# A minibinder on the surface of an S1-like domain

The binder covers a mixed surface on an S1-like domain-containing protein from Coprobacillaceae. Strands and loops supply hydrophobic side chains, a short stretch of helix lies alongside, and arginines dot the edges. An 82-residue minibinder meets this surface with its N-terminal loop and two helices.

Target sequence: MRIRRFHLNQIRYNKTEYSASLKASILRIGFSLPIRASLQDDKLICLDGHKRLSALEDILKENPDYKRGDYVYVEIMDNGDSRSNDSWRRRNLH

Starting binder: QKLLDAIEMTPAEFAEFLKYNMEYLAGVKANAGEMSDDEKKEHKKFKRYMMGNIGKVKKLIEKNASEADKKVFDSFMKLLMQ

Here is the predicted structure of the unmutated complex.
């Protein structure tokens, strides 16, 4: 399990439309699961969590003093099994 | 770069991760009975995720953790198991 805290600007993600209910849920309850990402050529690429990161970006623009801060926890996905296109990542890491 | 160093947490860093997650669990408790189906599903996913990693959590805390960090772990477990 490889989980680390990253600043929002350290994560490459697609700005994605999200429901108003998702943003309200983050504000009311908070972040639940870590963002999932892969480390590709020294870049942290979001695999799961684009909508949550997009919502956090907007929360921070509206309130720069947002109390949970501009950091999230990210699980860095390992390619230790036979997933499609993961073989090239193994070779590049070793 | 810091991204290349993101392999493992120290016990203190993991205790901070648990505090972060305790805020979410406190939010769930404070909003119990008013959560949408999607929010309930997300909470179930969170519990499965943490329970699936519980052995790593225990090992990290038991190994060279401060008394304060052990208290954080105990508090987290109480909230998680509720």
């Amino acid at each position: 399990m490889r989980i680390r805290r990253f600043h929002l600007n350290q994560i490459r993600y697609n700005k994605t439309e999200y429901s108003a209910s998702l943003k309200a849920s983050i504000l009311r309850i908070g972040f639940s699961l870590p963002i999932r990402a892969s480390l590709q050529d020294d870049k942290l690429i979001c695999l799961d969590g684009h909508k949550r990161l997009s919502a956090l970006e907007d929360i921070l623009k509206e309130n720069p003093d947002y109390k949970r801060g501009d950091y999230v926890y990210v699980e860095i996905m390992d390619n230790g099994d036979s997933r499609s296109n993961d073989s090239w990542r193994r070779r590049n890491l070793h | 770069q810091k991204l290349l160093d993101a392999i493992e947490m120290t016990p203190a860093e993991f205790a901070e991760f648990l505090k972060y997650n305790m805020e979410y669990l406190a939010g769930v408790k404070a909003n119990a009975g008013e959560m949408s189906d999607d929010e309930k599903k997300e909470h179930k996913k969170f519990k499965r995720y943490m329970m699936g990693n519980i052995g790593k959590v225990k090992k990290l805390i038991e190994k060279n953790a401060s008394e304060a960090d052990k208290k954080v772990f105990d508090s987290f477990m109480k909230l998680l198991m509720q």

The structures here are computed, and every effect on binding comes from calculation rather than experiment. Each trial applies one or more swaps to the template, the best binder so far. Swapped residues always belong to the binder, and the partners they touch belong to the target.

## The hydrophobic patch and its rim

Trial 1 is Leu3Met/Tyr24Leu/Tyr49Trp. Loop residue Leu3 touches target Phe6, Leu39 and Lys43, and Tyr24 in helix 1 covers Ile29, Phe31 and Ser32. Tyr49 in helix 2 rests on Ile3, Leu33 and Pro34 and hydrogen-bonds to Glu75. The result is a large predicted loss. The binder finds no reliable position, so its contacts cannot explain why.

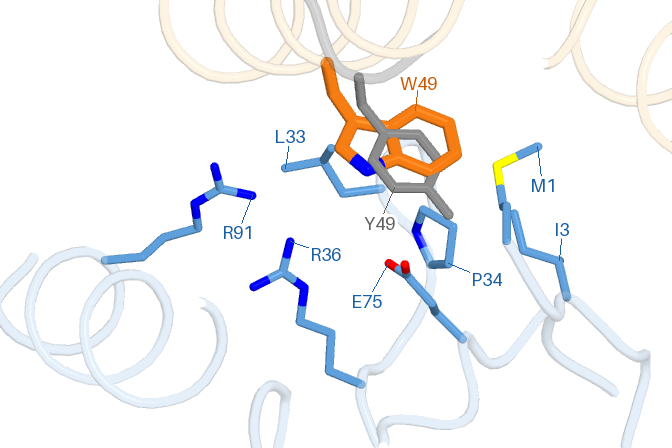
Tyr49Trp near target Ile3, Leu33, Pro34 and Glu75, with the old side chain gray, the new one orange and target residues blue. Here and below, any dashes link polar atoms that lie close in one sampled model; the text counts only contacts that most of the models share.

Trial 2, Leu3Met/Glu42Asn/Tyr49Arg, revisits two of those positions and replaces a helix 2 glutamate that hydrogen-bonds to target Ser32. Predicted affinity holds level. Met3 has no lasting partner and Asn42 only grazes the target. Arg49 forms a salt bridge with Glu75, which may offset both the lost ring and its closeness to the target's positive Arg36.

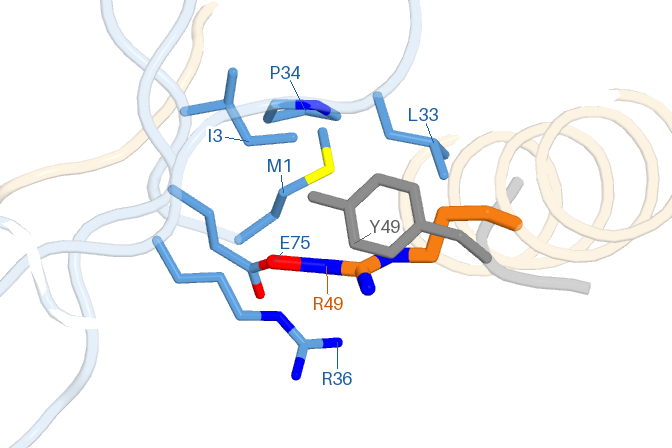
Tyr49Arg with target Arg36 and Glu75.

Trial 3 changes helix 1 with Phe14Leu/Glu16Asp/Glu23His. Phe14 leans on target Met1, Glu16 brushes Tyr73, and Glu23 forms a salt bridge with Arg68. Binding is expected to stay much the same. Leu14 loses Met1, but binder Ile7 picks it up, and His23 keeps a backbone hydrogen bond with Arg68, so these contacts appear replaceable.

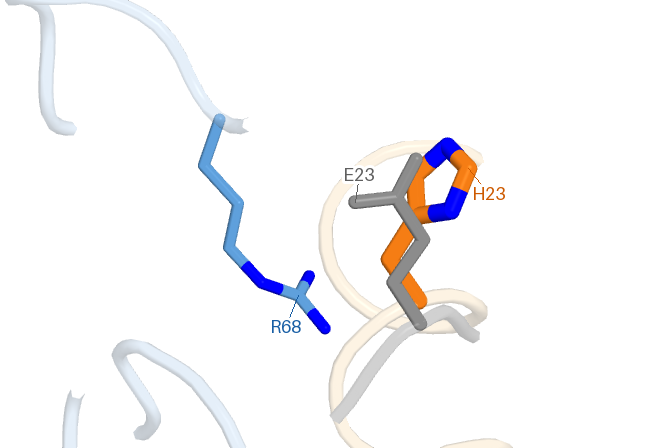
Glu23His beside target Arg68.

## The N-terminal loop

Trial 4, Asp5Phe, replaces a loop residue that only skims target Arg4. It is predicted to stabilize the complex and becomes the template. Phe5 itself makes no steady contact, but the binder shifts: Ile7 settles on Met1 and Glu8 pairs with Arg2, while Glu13 loses its salt bridge to Arg4. The benefit is probably indirect, through the seating of the loop.

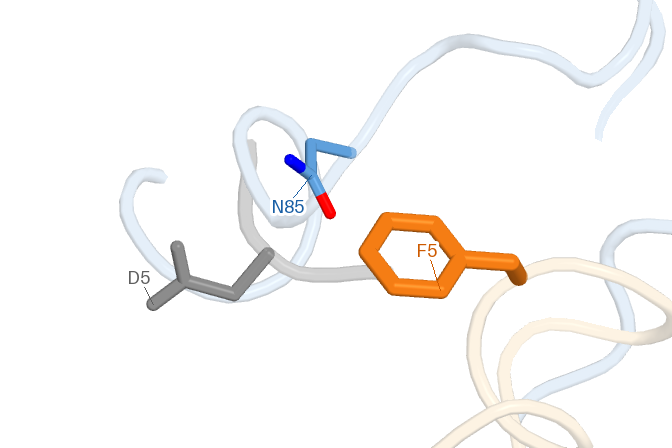
Asp5Phe near target Asn85, with the old binder superimposed on the new pose.

Trial 5 is Ile7Tyr/Glu8Trp/Glu13Tyr/Met35Glu. Ile7 and Glu8 hold their new partners, with Glu8 also against target Trp88. Glu13 is free, and Met35, between the helices, brushes Arg28 and Ile29. This is expected to be a far weaker binder, and no dependable pose emerges. The added aromatic bulk may crowd the interface, though no swap can be singled out.

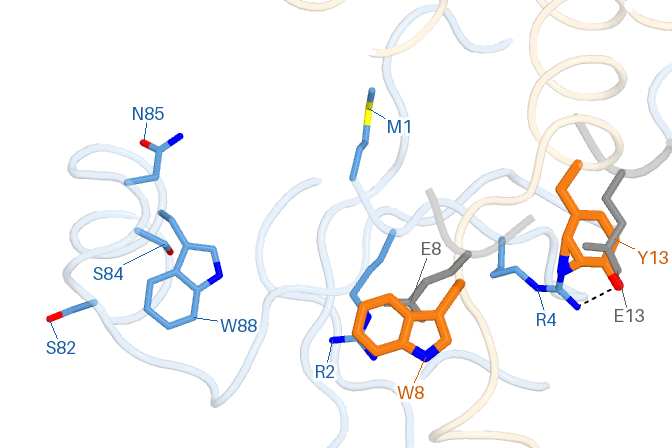
Glu8Trp and Glu13Tyr near target Arg2, Arg4 and Trp88.

## Around the target's Ser32

Trial 6, Phe46Leu, shrinks a helix 2 residue lying on target Ser32 and Leu33. The prediction hardly moves. Leucine keeps both partners, suggesting that a nonaromatic hydrophobic side chain is enough here.

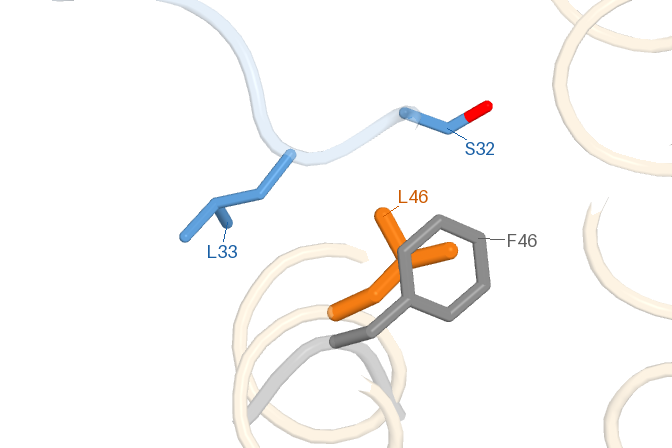
Phe46Leu against target Ser32 and Leu33.

In trial 7, Asn21Phe/Tyr24His/Asn53Gln, the outgoing Asn21 grazes target Ser32, Tyr24 sits on Ile29 and Ser32, and Asn53 touches Met1. Together the swaps are predicted to destabilize the complex severely. Phe21 reaches Leu33, Pro34 and Tyr73, His24 adds a hydrogen bond to the Ile29 backbone, and Gln53 stays on Met1. However, binder Met9 loses Tyr73 and Tyr20 loses Arg68, so the new contacts may displace more useful ones.

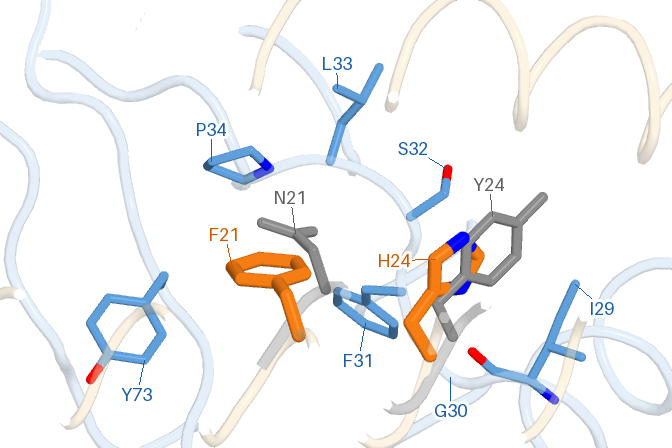
Tyr24His and Asn21Phe among target Ile29, Ser32, Leu33, Pro34 and Tyr73.

## Along the second helix

Trial 8 combines Phe5Tyr/Glu13Gly/Glu16Asp/Tyr49Pro. Phe5 and Glu13 have no steady partners, Glu16 skims target Tyr73, and Tyr49 fills the hydrophobic patch by Glu75. Affinity is expected to fall sharply, and the pose is too uncertain to read. Proline and glycine both tend to disrupt helices, which is a plausible cause.

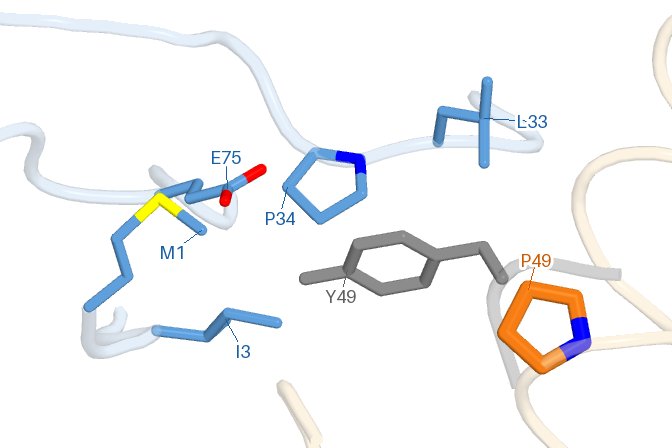
Tyr49Pro near target Ile3, Leu33, Pro34 and Glu75.

Trial 9 is Glu39Gln alone. The glutamate hydrogen-bonds to target Ser25, touches Ile29 and forms a salt bridge with Arg28. This swap brings a predicted loss. Glutamine keeps Ser25 but loses the other partners. Since the side chains are nearly the same shape, the negative charge is probably what counts.

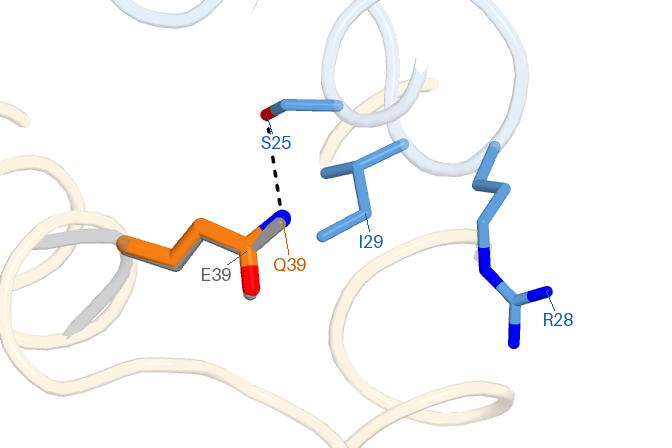
Glu39Gln with target Ser25, Arg28 and Ile29.

Trial 10, Glu8Tyr/Tyr24Phe/Glu42Arg/Tyr49Phe, alters the residues facing target Arg2, Ile29, Ser32 and Glu75, respectively. A much weaker binder is expected. Tyr8 gives up the Arg2 salt bridge, Phe24 keeps its packing, and Arg42 turns to Ser25 and the Gly30 backbone. Phe49 stays on the patch but cannot hydrogen-bond to Glu75, and binder Tyr20 leaves Arg68. Several lost polar links may add up.

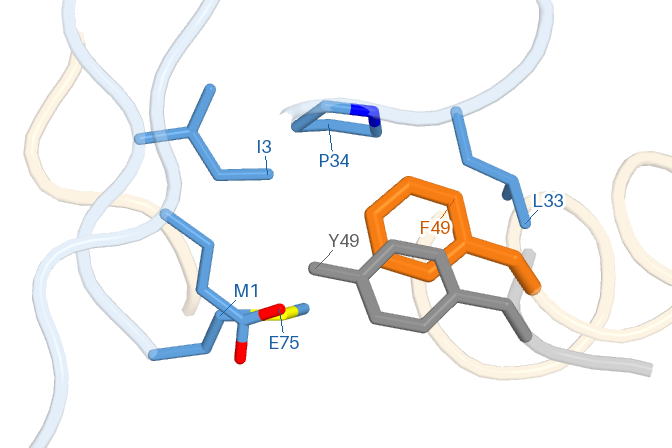
Tyr49Phe with target Met1, Ile3, Leu33, Pro34 and Glu75.

## The charged edges

Trial 11 is Ala6Val/Glu16Lys/Glu23Ser. Ala6 and Glu16 lie loosely by target Met1 and Tyr73, while Glu23 pairs with Arg68. The combination is expected to reduce affinity. Val6 and Lys16 remain peripheral, Ser23 hydrogen-bonds to Arg68, and binder Met9 and Phe46 slip off Tyr73 and Leu33. That lost packing, or the more positive charge facing an arginine-rich surface, could contribute.

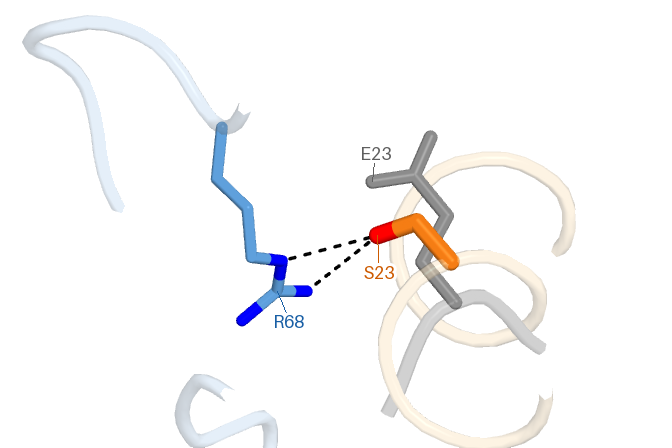
Glu23Ser beside target Arg68.

Trial 12 makes Phe17Leu/Glu34His/Glu39Lys/Glu42Asp. Phe17 covers target Ile3, Pro34 and Tyr73, loop residue Glu34 has a backbone hydrogen bond with Arg28, Glu39 pairs with that same arginine, and Glu42 bonds to Ser32. The predicted loss is large, with no trustworthy pose. Repulsion between Lys39 and Arg28 would fit trial 9, but the smaller residue at 17 could also matter.

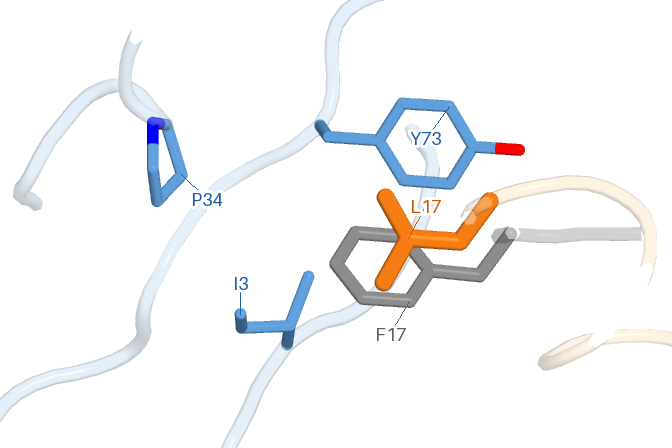
Phe17Leu near target Ile3, Pro34 and Tyr73.

Trial 13, Tyr49Glu, changes only the tyrosine that spans target Ile3, Leu33, Pro34 and Glu75. It is predicted to destabilize the complex. Glu49 retains just Leu33. Like the arginine in trial 2 it lacks the ring, but it brings a negative charge toward Glu75 and so probably has nothing to offer in compensation.

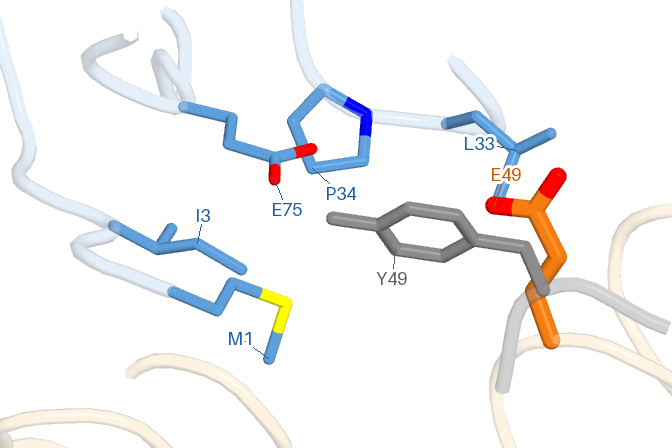
Tyr49Glu with target Ile3, Leu33, Pro34 and Glu75.

Trial 14, Glu23Lys, reverses the charge of the residue paired with target Arg68. Expected affinity is essentially unchanged. Lys23 makes only glancing contact with Ile29, Lys67 and Arg68. The salt bridge seems dispensable, perhaps because a flexible side chain at the rim can turn toward water.

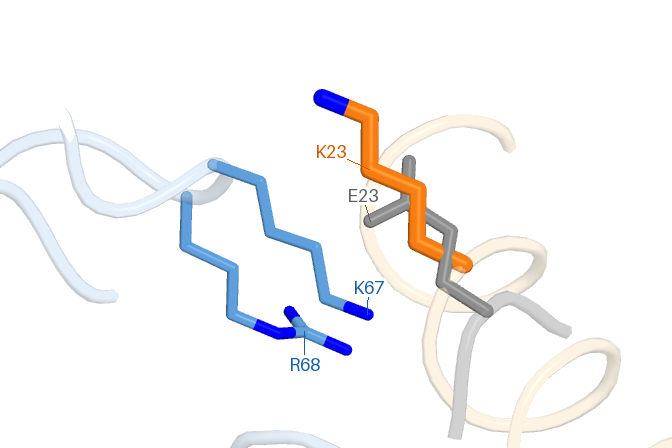
Glu23Lys near target Lys67 and Arg68.

## The first helix and the turn beyond it

Trial 15 is Ile7Leu/Glu23Gln/Tyr24Val, at positions touching target Met1, Arg68, and Ile29 with Ser32, respectively. The variant is expected to bind far more weakly. Leu7 and Gln23 hardly engage, Val24 keeps only Ser32, and binder Tyr20 loses Arg68 and Tyr71. Because position 23 tolerates even lysine, the poorer packing at 7, 20 and 24 is the likelier cause.

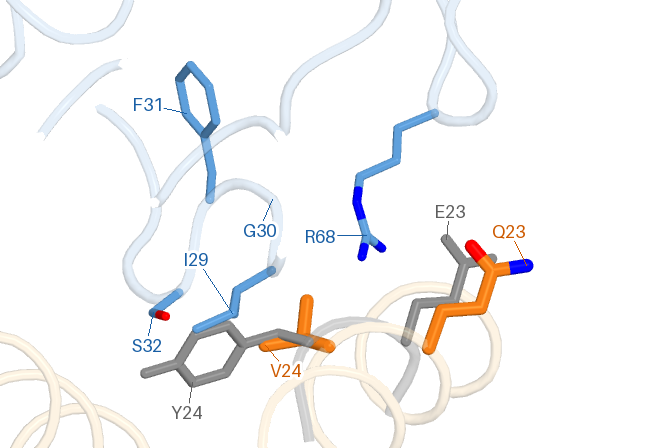
Tyr24Val and Glu23Gln near target Ile29, Ser32 and Arg68.

Trial 16, Tyr20Trp, enlarges a ring that lies against target Arg68, Tyr71 and Tyr73 and makes a backbone hydrogen bond with Arg68. Neither gain nor loss is predicted. Tryptophan preserves these contacts and adds Ser32 and Val72, while binder Phe46 loses Leu33. The site appears to accept either aromatic residue.

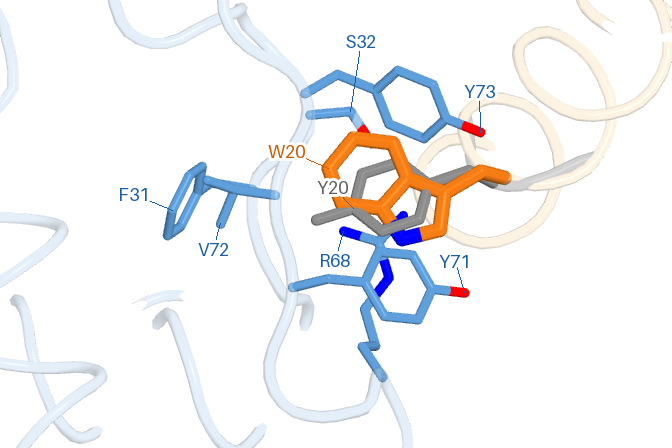
Tyr20Trp among target Ser32, Arg68, Tyr71, Val72 and Tyr73.

Trial 17, Glu34Asp, shortens the residue between the helices that has a backbone hydrogen bond with target Arg28. Predicted binding stays about where it was. Asp34 only brushes the arginine, so that bond likely contributes little.

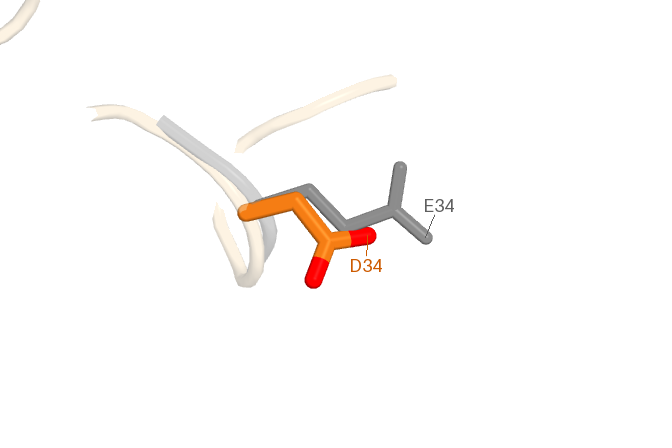
Glu34Asp, with no target residue near enough to be shown.

## Beside the target's N-terminus

Trial 18 is Glu8Gly/Lys45Arg/Asn53Val/Leu60Ala. Glu8 pairs with target Arg2 and touches Trp88. In helix 2, Lys45 rests on Leu33, Asn53 rests on Met1, and Leu60 has no steady partner. The set is expected to enhance affinity and becomes the template.

Gly8 gives up the salt bridge, Arg45 and Val53 keep the old partners, and Ala60 stays clear. New hydrogen bonds involving backbone join binder Ile7 to Ile3, Phe17 to Tyr73, and Tyr20 to Tyr71. Glycine may free the loop to lie along the target's strand, and valine may suit the nonpolar Met1, but neither is tested alone.

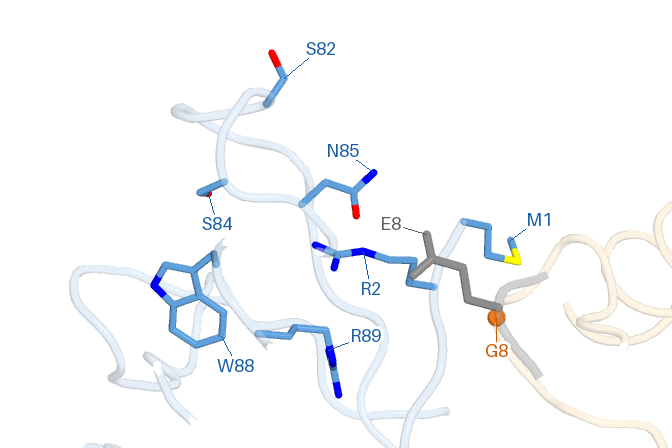
Glu8Gly near target Met1, Arg2 and Trp88.

Trial 19, Ile7Val/Glu16Asp/Glu23Asp, shortens three side chains. Ile7 touches target Met1 and pairs backbone to backbone with Ile3, Glu16 skims Tyr73, and Glu23 pairs with Arg68. The outcome is a predicted gain, and all three swaps are kept.

Val7 retains its contacts and now also nestles against Ile3, Asp16 stays peripheral, and Asp23 preserves the salt bridge. Binder Tyr20 and Asn21 engage Ser32 and Tyr24 reaches Phe31, although a few contacts with Tyr71, Arg28 and Ile29 go. A snugger fit is plausible, with no single swap clearly responsible.

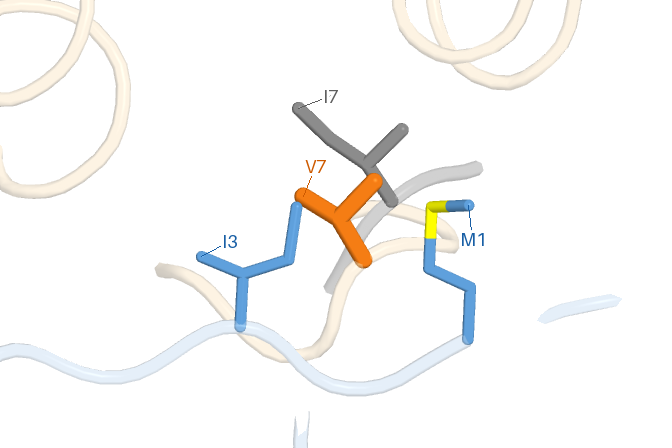
Ile7Val against target Met1 and Ile3.

## The whole interface

The best design overall carries the swaps from trials 4, 18 and 19. It is expected to be a much stronger binder than the start, and its interface is modelled with confidence.

Final binder: QKLLFAVGMTPAEFADFLKYNMDYLAGVKANAGEMSDDEKKEHKRFKRYMMGVIGKVKKAIEKNASEADKKVFDSFMKLLMQ

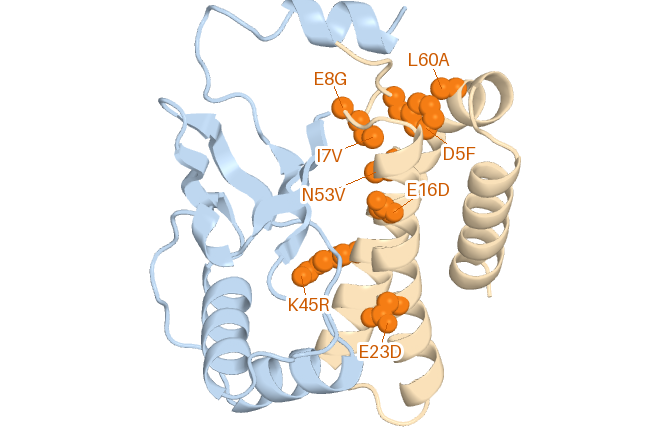
The final complex, with the target pale blue, the binder pale orange and side chains that differ from the start as orange spheres.

The predictions favor a binder that covers the target's Met1, Ile3, Leu33, Pro34 and Tyr73 with hydrophobic side chains, here Val7, Met9, Phe17, Tyr49 and Val53, while its loop pairs with the Ile3 backbone. Position 20 takes tyrosine or tryptophan, and position 46 phenylalanine or leucine. Tyr24 over target Ile29 looks worth keeping: every replacement accompanies a large predicted loss, though always alongside other swaps.

Charge appears to matter most at two places. Binder position 39 favors an acid facing target Arg28, and position 49 favors a side chain that can donate a hydrogen bond to Glu75, ideally while covering the neighboring patch. Position 23, at the rim, is more forgiving. The predictions argue against removing the charge at 39 or putting an acid at 49 and, less certainly, against crowding the N-terminal loop with large rings at 7 and 8 or placing proline in the second helix.